# Nanobody replacements at the surface of a Fusobacterium thioredoxin family protein

The starting design was a nanobody (VHH) that lay with its CDR2 along a strand of the target, a thioredoxin family protein from Fusobacterium, and its CDR3 against a neighboring helix.

Target sequence: MDMKELNTFEQLKEKVDTEEKVLIFITNDFCSVCHADLPRIDKLCEKHNFPAYHVNITNKPMVAGQFTLFSVPAVILFFKGKEYHRQVHIIDFKELEYRIEELKNAPLED

Starting nanobody: DVQLVESGGGLVQPGGSLRLSCAASGRTFSTYAMGWFRQAPGKEREFIGAINSSITSIYYALSEYGRFTISRDNSKNTLYLQMNSLRPEDTAVYYCAAAPSRSYMRPEDVDYWGQGTLVTVSS

Predicted structure:
Amino acid sequence: MDMKELNTFEQLKEKVDTEEKVLIFITNDFCSVCHADLPRIDKLCEKHNFPAYHVNITNKPMVAGQFTLFSVPAVILFFKGKEYHRQVHIIDFKELEYRIEELKNAPLED
Amino acid sequence: DVQLVESGGGLVQPGGSLRLSCAASGRTFSTYAMGWFRQAPGKEREFIGAINSSITSIYYALSEYGRFTISRDNSKNTLYLQMNSLRPEDTAVYYCAAAPSRSYMRPEDVDYWGQGTLVTVSS
Repeated sequence: MDMKELNTFEQLKEKVDTEEKVLIFITNDFCSVCHADLPRIDKLCEKHNFPAYHVNITNKPMVAGQFTLFSVPAVILFFKGKEYHRQVHIIDFKELEYRIEELKNAPLED
Repeated sequence: DVQLVESGGGLVQPGGSLRLSCAASGRTFSTYAMGWFRQAPGKEREFIGAINSSITSIYYALSEYGRFTISRDNSKNTLYLQMNSLRPEDTAVYYCAAAPSRSYMRPEDVDYWGQGTLVTVSS
């Protein structure tokens, strides 16, 4: 239920590198749409038991640069440490759920 | 009508990188979702990844995630595929595809295909 906030690039890198699949939701302080989207992301990930973390990039240019992100809200799905899917600006929650389900059903071998 | 012309293919060594381009002409490029497919000899055409018209959503085939990056420049009517860490198994004809702007791209939804560009990964 509670989406944990990550505050440093090192924390973010650790989760991306160690979780088999993970959602990173990215916001800043000036984004009113992000406030509306955060509980929707949290509820969706809870429904699917999908690991998810929140990053507020206000005054964190190193983190923003690592994702090549200049628009919020943003959501990125990582699988085995690599980007599978991203959405920026306006989140399509039906597509997001479809992509989460794709990762839940992904073959673990190979 | 949209016409799609891929370029940038060629011979590259294993571990190398290559950037493919797809130039679109005709109708406004910026109203289409764009994607990349490839076809190796004797295999079916395989989805690589797709990007929507507003550049707000990107996704990749699970088999090819992490090595390839898709981008588009709507001002130049050009779609790109950056391929890194290439392997001999990546040898194929690479096709650019255009479909109505959607979150999903399936072969049956594709309105326009390019002619393809050959990528050969070999020592």

All structures and outcomes here were computed rather than measured, with binding changes reflecting how a structure predictor rated each variant's interface. Numbering runs sequentially along each chain, without an antibody scheme, and residues are the nanobody's unless marked as the target's.

T56, I58 and framework Y60 made main-chain hydrogen bonds with the backbone of target V88, R86 and Y84, respectively. Between them, S57 hydrogen-bonded to target E95, and Y59 rested against target H85 and R99. Framework L62 touched target F79, Y84 and A106, while Y65 met target F79 and K82. In CDR3, S103 and Y104 leaned on the target helix at E95 and Y98.

## I58D/S103K

I58 lay against target R86 and made backbone hydrogen bonds to it and to target H85, while S103 touched target E95. The mutant ranked far worse than the starting design, which remained the baseline. No reliable pose emerged. Losing hydrophobic contact or crowding the helix with lysine could each have been responsible.

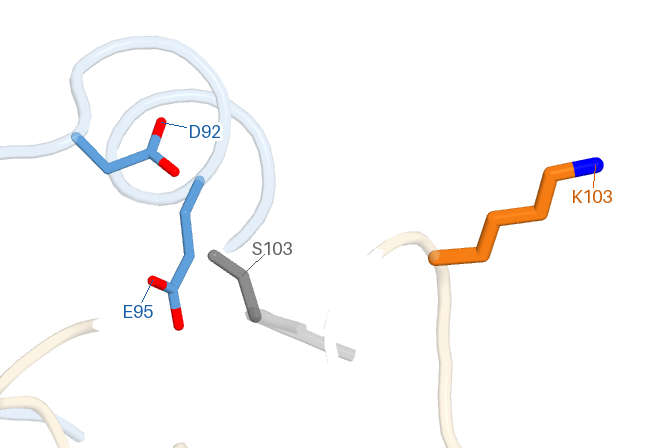
S103K overlaid on the baseline pose near target D92 and E95, with the old side chain gray, the new one orange and target residues blue. In every panel, a dashed line is a polar contact in that particular model; the text follows the consensus of the predictions, so the two can differ.

## S57N/Y104S

This pair lengthened the serine bonded to target E95 and removed the ring resting on target Y98. The modelled interaction got much weaker, and the nanobody could not be placed with confidence. Asparagine may have fitted poorly between strand and helix, though neither replacement was tested alone.

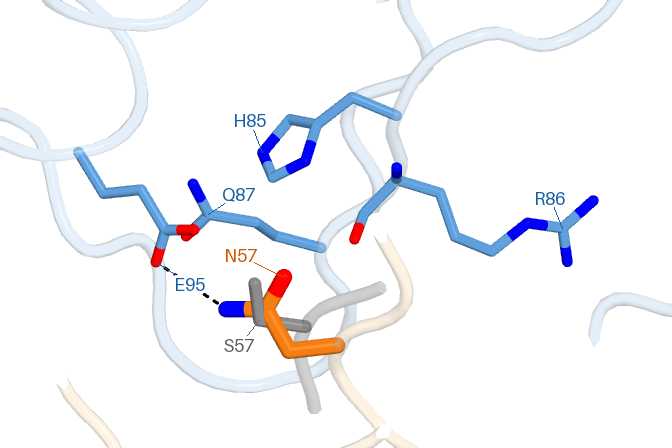
S57N with target H85, R86, Q87 and E95.

## T56E/I58L

T56 and I58 met target V88 and R86, respectively, through both packing and backbone bonds. The mutant underperformed badly in silico, leaving no trustworthy pose. Both replacements removed beta-branching, which generally favors an extended backbone, so the strand pairing may have suffered.

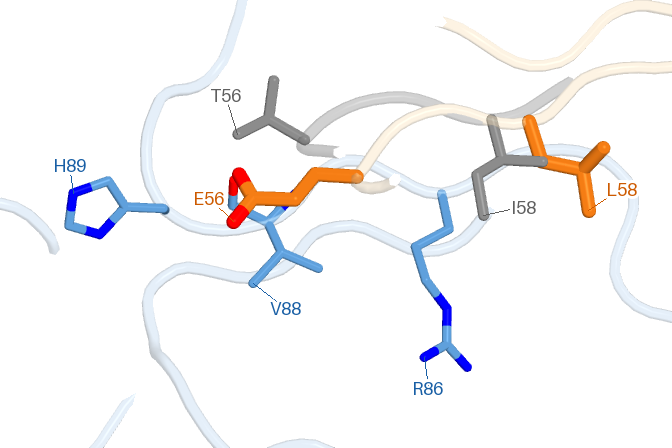
T56E and I58L beside target R86, V88 and H89.

## T56D/Y104G

Aspartate replaced the threonine paired with target V88, and glycine replaced the tyrosine on target Y98. The calculation strongly disfavored the combination and settled on no clear binding mode. Aspartate is a poor strand former, which offers one explanation, and a floppier CDR3 offers another.

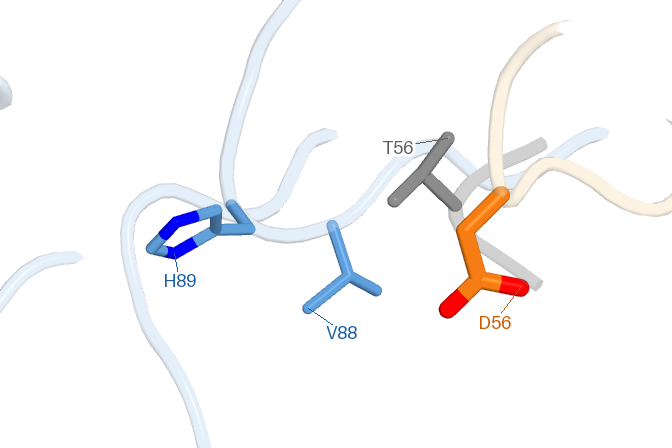
T56D next to target V88 and H89.

## I55T

I55, in CDR2, only grazed target V88. The threonine mutant ranked better and became the baseline. T55 made similarly marginal contact, so its contacts did not explain the gain. A smaller, more polar residue may simply have suited the edge of the interface.

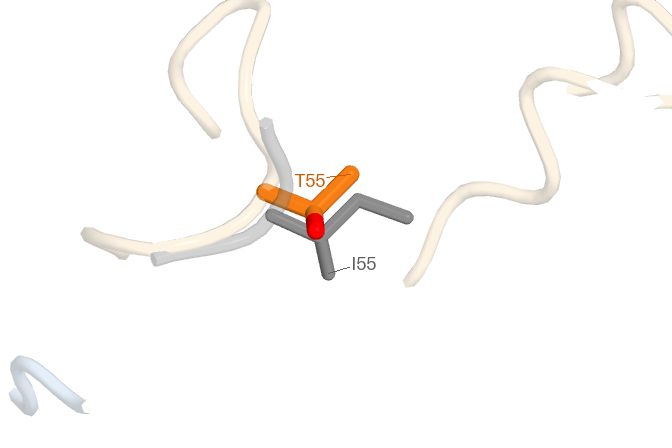
I55T, with no target residue near enough to draw.

## S57Y/R102G

S57 still hydrogen-bonded to target E95, whereas R102 in CDR3 had no consistent partner. With tyrosine and glycine in their places, the modelled interaction became far weaker than for the I55T baseline. The pose was uncertain, perhaps because the ring was too bulky or glycine loosened the loop.

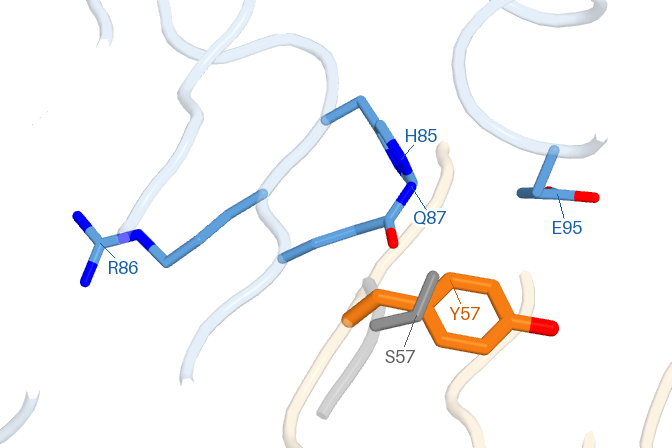
S57Y among target H85, R86, Q87 and E95.

## S57A/S103G

These replacements removed the hydroxyls of S57, bonded to target E95, and S103, which in this baseline made a backbone hydrogen bond to target R99. The mutant ranked far below the baseline and had no dependable pose. Since both side chains shrank, lost polar contacts or added flexibility seemed likelier than crowding.

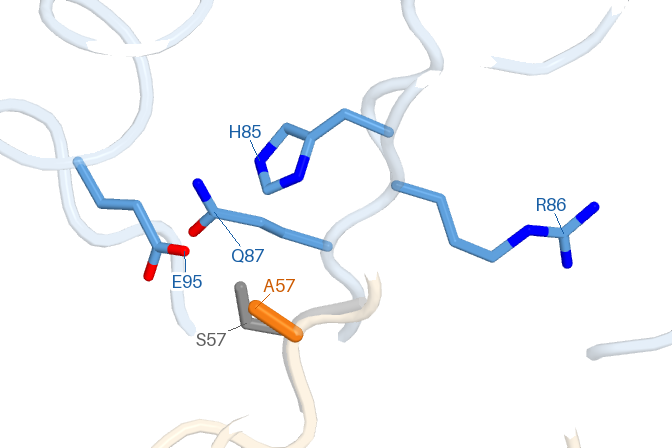
S57A with target H85, R86, Q87 and E95.

## Y59E/S103T

Y59 lay against target H85 and R99, and the S103 backbone bonded to that same arginine. Glutamate and threonine at these positions were heavily disfavored, with no convincing complex predicted. An acid near target R99 might look attractive, but it meant giving up a broad aromatic surface, and the threonine may have carried its own cost.

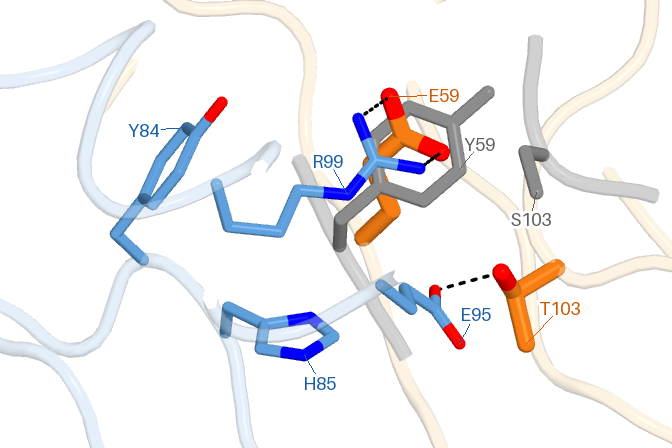
Y59E and S103T near target Y84, H85, E95 and R99.

## S57K/I58R

Long cationic side chains replaced the serine bonded to target E95 and the isoleucine lying on target R86. This mutant fell far short of the baseline in silico, and its placement was unresolved. Lysine could in principle pair with target E95, but its bulk, or repulsion between R58 and target R86, may have outweighed that.

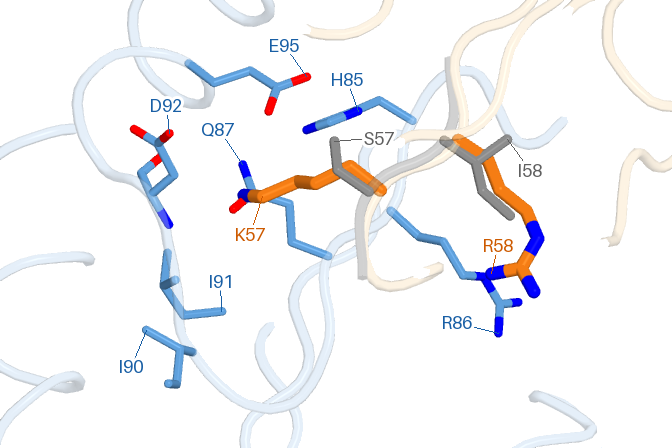
S57K and I58R overlaid on the baseline pose, with target residues including H85, R86, Q87 and E95.

## T55V/S57T

Valine replaced the threonine that skimmed target V88, and S57, the partner of target E95, gained a methyl group. The modelled interaction weakened sharply, with no credible pose to inspect. Restoring hydrophobicity at 55 or introducing a branch at 57 could have been the cause.

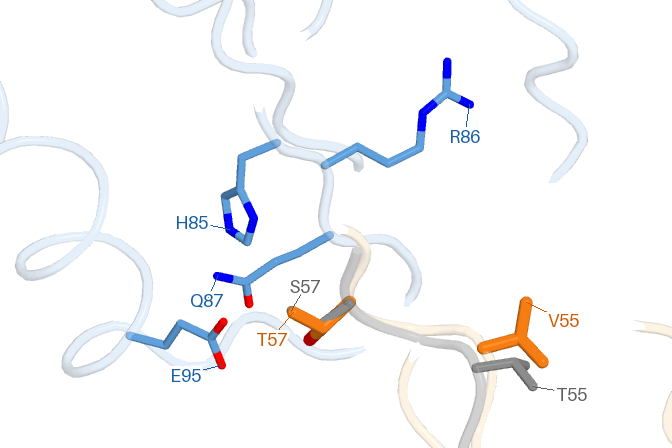
T55V and S57T with target H85, R86, Q87 and E95.

## I58W

This single replacement put a large indole where isoleucine had rested on target R86. It ranked far worse, and the prediction gave no reliable arrangement. Tryptophan was evidently hard to accommodate in this particular background, although there were no contacts to show why.

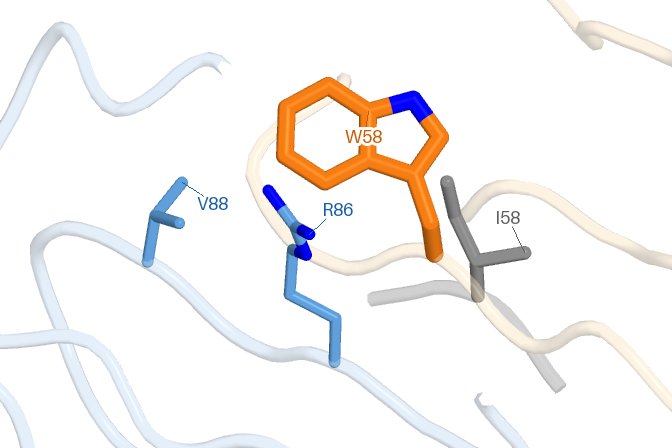
I58W beside target R86 and V88.

## S103T

S103, with its backbone bond to target R99, was now changed to threonine alone. The calculation strongly disfavored it and could not place the nanobody confidently. That an extra methyl group sufficed suggested tight spacing or a sensitive loop conformation. It also meant that the Y59E/S103T result could not be pinned on Y59E.

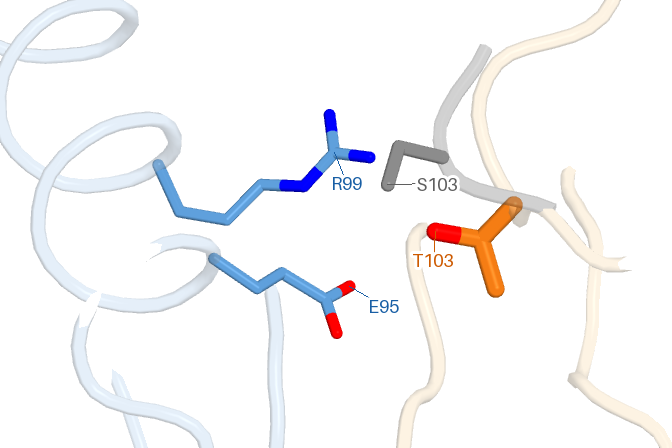
S103T overlaid on the baseline pose near target E95 and R99.

## T55S/R102F

T55 only brushed target V88, and R102 had no persistent contact. With serine and phenylalanine there, the modelled interaction got much stronger, and this mutant became the baseline.

S55 remained peripheral, but F102 settled against target E95, and S103 gained a hydrogen bond to that glutamate. Meanwhile, S57 lost its bond to target E95, and Y104 lost its packing against target Y98. The phenyl ring plausibly covered the glutamate's aliphatic stem and helped seat CDR3, though a contribution from S55 could not be separated out.

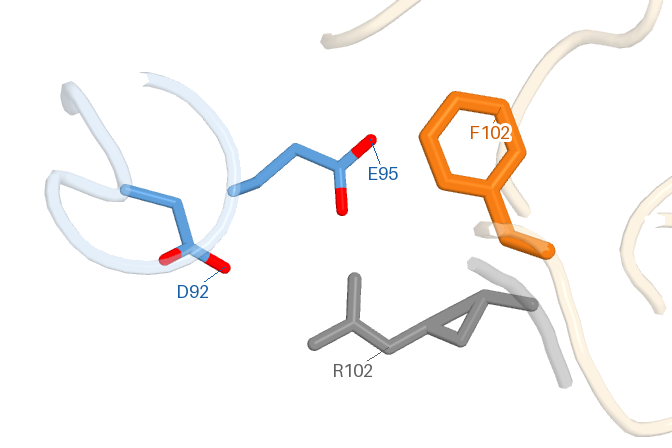
R102F next to target D92 and E95.

## Y59Q/S103M

In the new baseline, Y59 rested on target R99. S103 hydrogen-bonded to target E95, touched target Y98 and kept its backbone bond to target R99. The double mutant underperformed by a wide margin in silico.

Q59 hydrogen-bonded to target Y84, H85 and R99, and the earlier contacts of S57 with target E95 and Y104 with target Y98 returned. M103 lay against target E95 and Y98 and kept the backbone bond, but lacked the serine's bond to the glutamate. The added polar contacts apparently could not make up for losing that hydroxyl, the aromatic ring, or both.

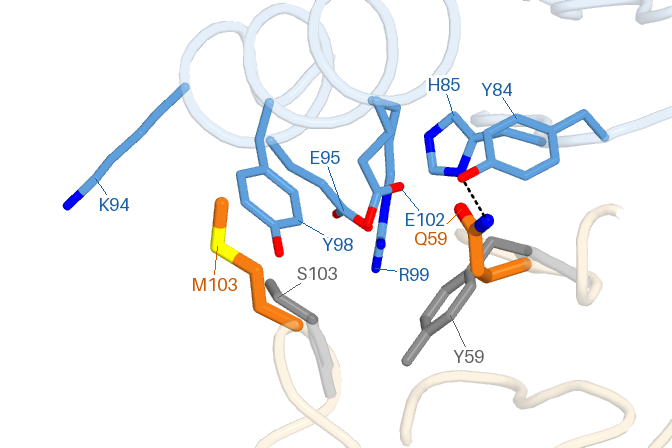
Y59Q and S103M with target residues including Y84, H85, E95, Y98 and R99.

## I58W/Y104D

I58 still lay on target R86, while Y104 now scarcely reached target Y98 and R99. The mutant with tryptophan and aspartate outperformed the baseline in silico, and both replacements were carried forward.

W58 kept the backbone bonds, spread across target R86 and V88, and hydrogen-bonded to target E83, presumably through its indole NH. S57 gained contact with target Q87, and D104 stayed marginal. Because I58W alone had ranked far worse earlier, its fit seemed to depend on context, supplied by T55S/R102F, Y104D or both.

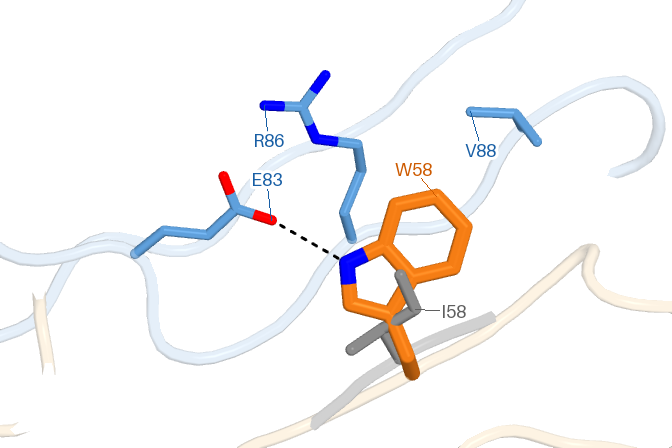
I58W with target E83, R86 and V88.

## W58S/S103F

This pair shrank the tryptophan spanning target E83, R86 and V88 and enlarged the serine bonded to target E95. It ranked far worse than the updated baseline, and the pose shifted.

S58 retained only its backbone bonds. F103 pressed against target E95 and Y98 and still bonded to target R99, but no longer to the glutamate. Packing of S57 on target Q87 and Y60 on target Y84 also disappeared. Backbone bonds alone were probably insufficient to hold the previous orientation.

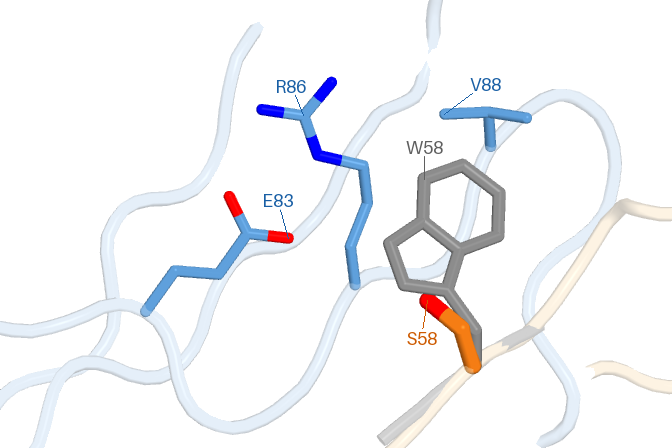
W58S near target E83, R86 and V88.

## T56E/D104G

T56 paired with the backbone of target V88 and now leaned on target H89, while D104 hardly touched target Y98 and R99. The modelled interaction was much weaker, so the baseline stood. No dependable pose was found. Disturbed strand pairing would fit the other mutants at 56, but glycine at 104 could also have contributed.

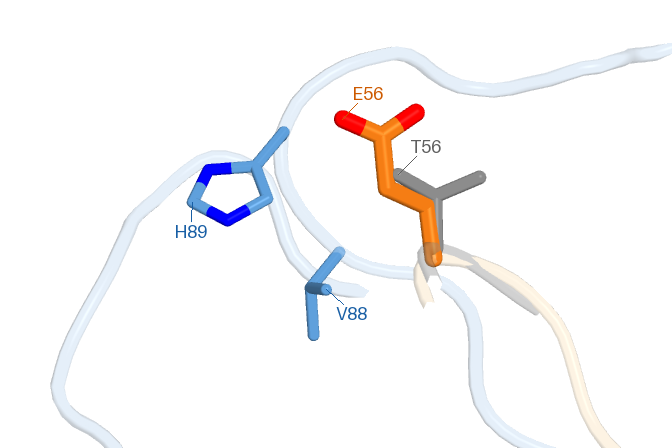
T56E overlaid on the baseline pose beside target V88 and H89.

## The final design and what this target wants

The best design carried I55S/I58W/R102F/Y104D. It ranked far better than the start, and its interface was predicted with confidence.

Final nanobody: DVQLVESGGGLVQPGGSLRLSCAASGRTFSTYAMGWFRQAPGKEREFIGAINSSSTSWYYALSEYGRFTISRDNSKNTLYLQMNSLRPEDTAVYYCAAAPSFSDMRPEDVDYWGQGTLVTVSS

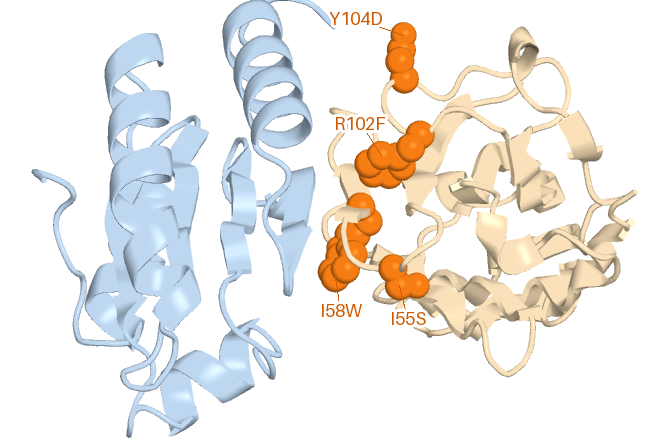
The whole final complex, with the target pale blue, the nanobody pale orange and side chains that differ from the start as orange spheres.

The predictions favored a binder that paired its backbone at 56, 58 and 60 with target V88, R86 and Y84. Around that pairing, the best design had beta-branched T56 against target H89, small S57 against target Q87, aromatic Y59 across target Y84, H85 and R99, and hydrophobic L62 on target F79 and Y84. Position 58 suited a substantial hydrophobic side chain, with tryptophan reaching target E83 but favored only alongside the other final replacements.

On the helix, the calculation favored aromatic F102 over target E95 and a small hydrogen-bonding serine at 103. At the margins, it preferred a small polar residue at 55 and accepted aspartate at 104.

The clearest thing to avoid was enlarging S103, where even threonine was disfavored on its own. Acids at 56, every tested departure from serine at 57, leucine or small or charged residues at 58, loss of the ring at 59 and glycine in CDR3 also accompanied much weaker predicted binding, though always in paired replacements that left their individual costs uncertain.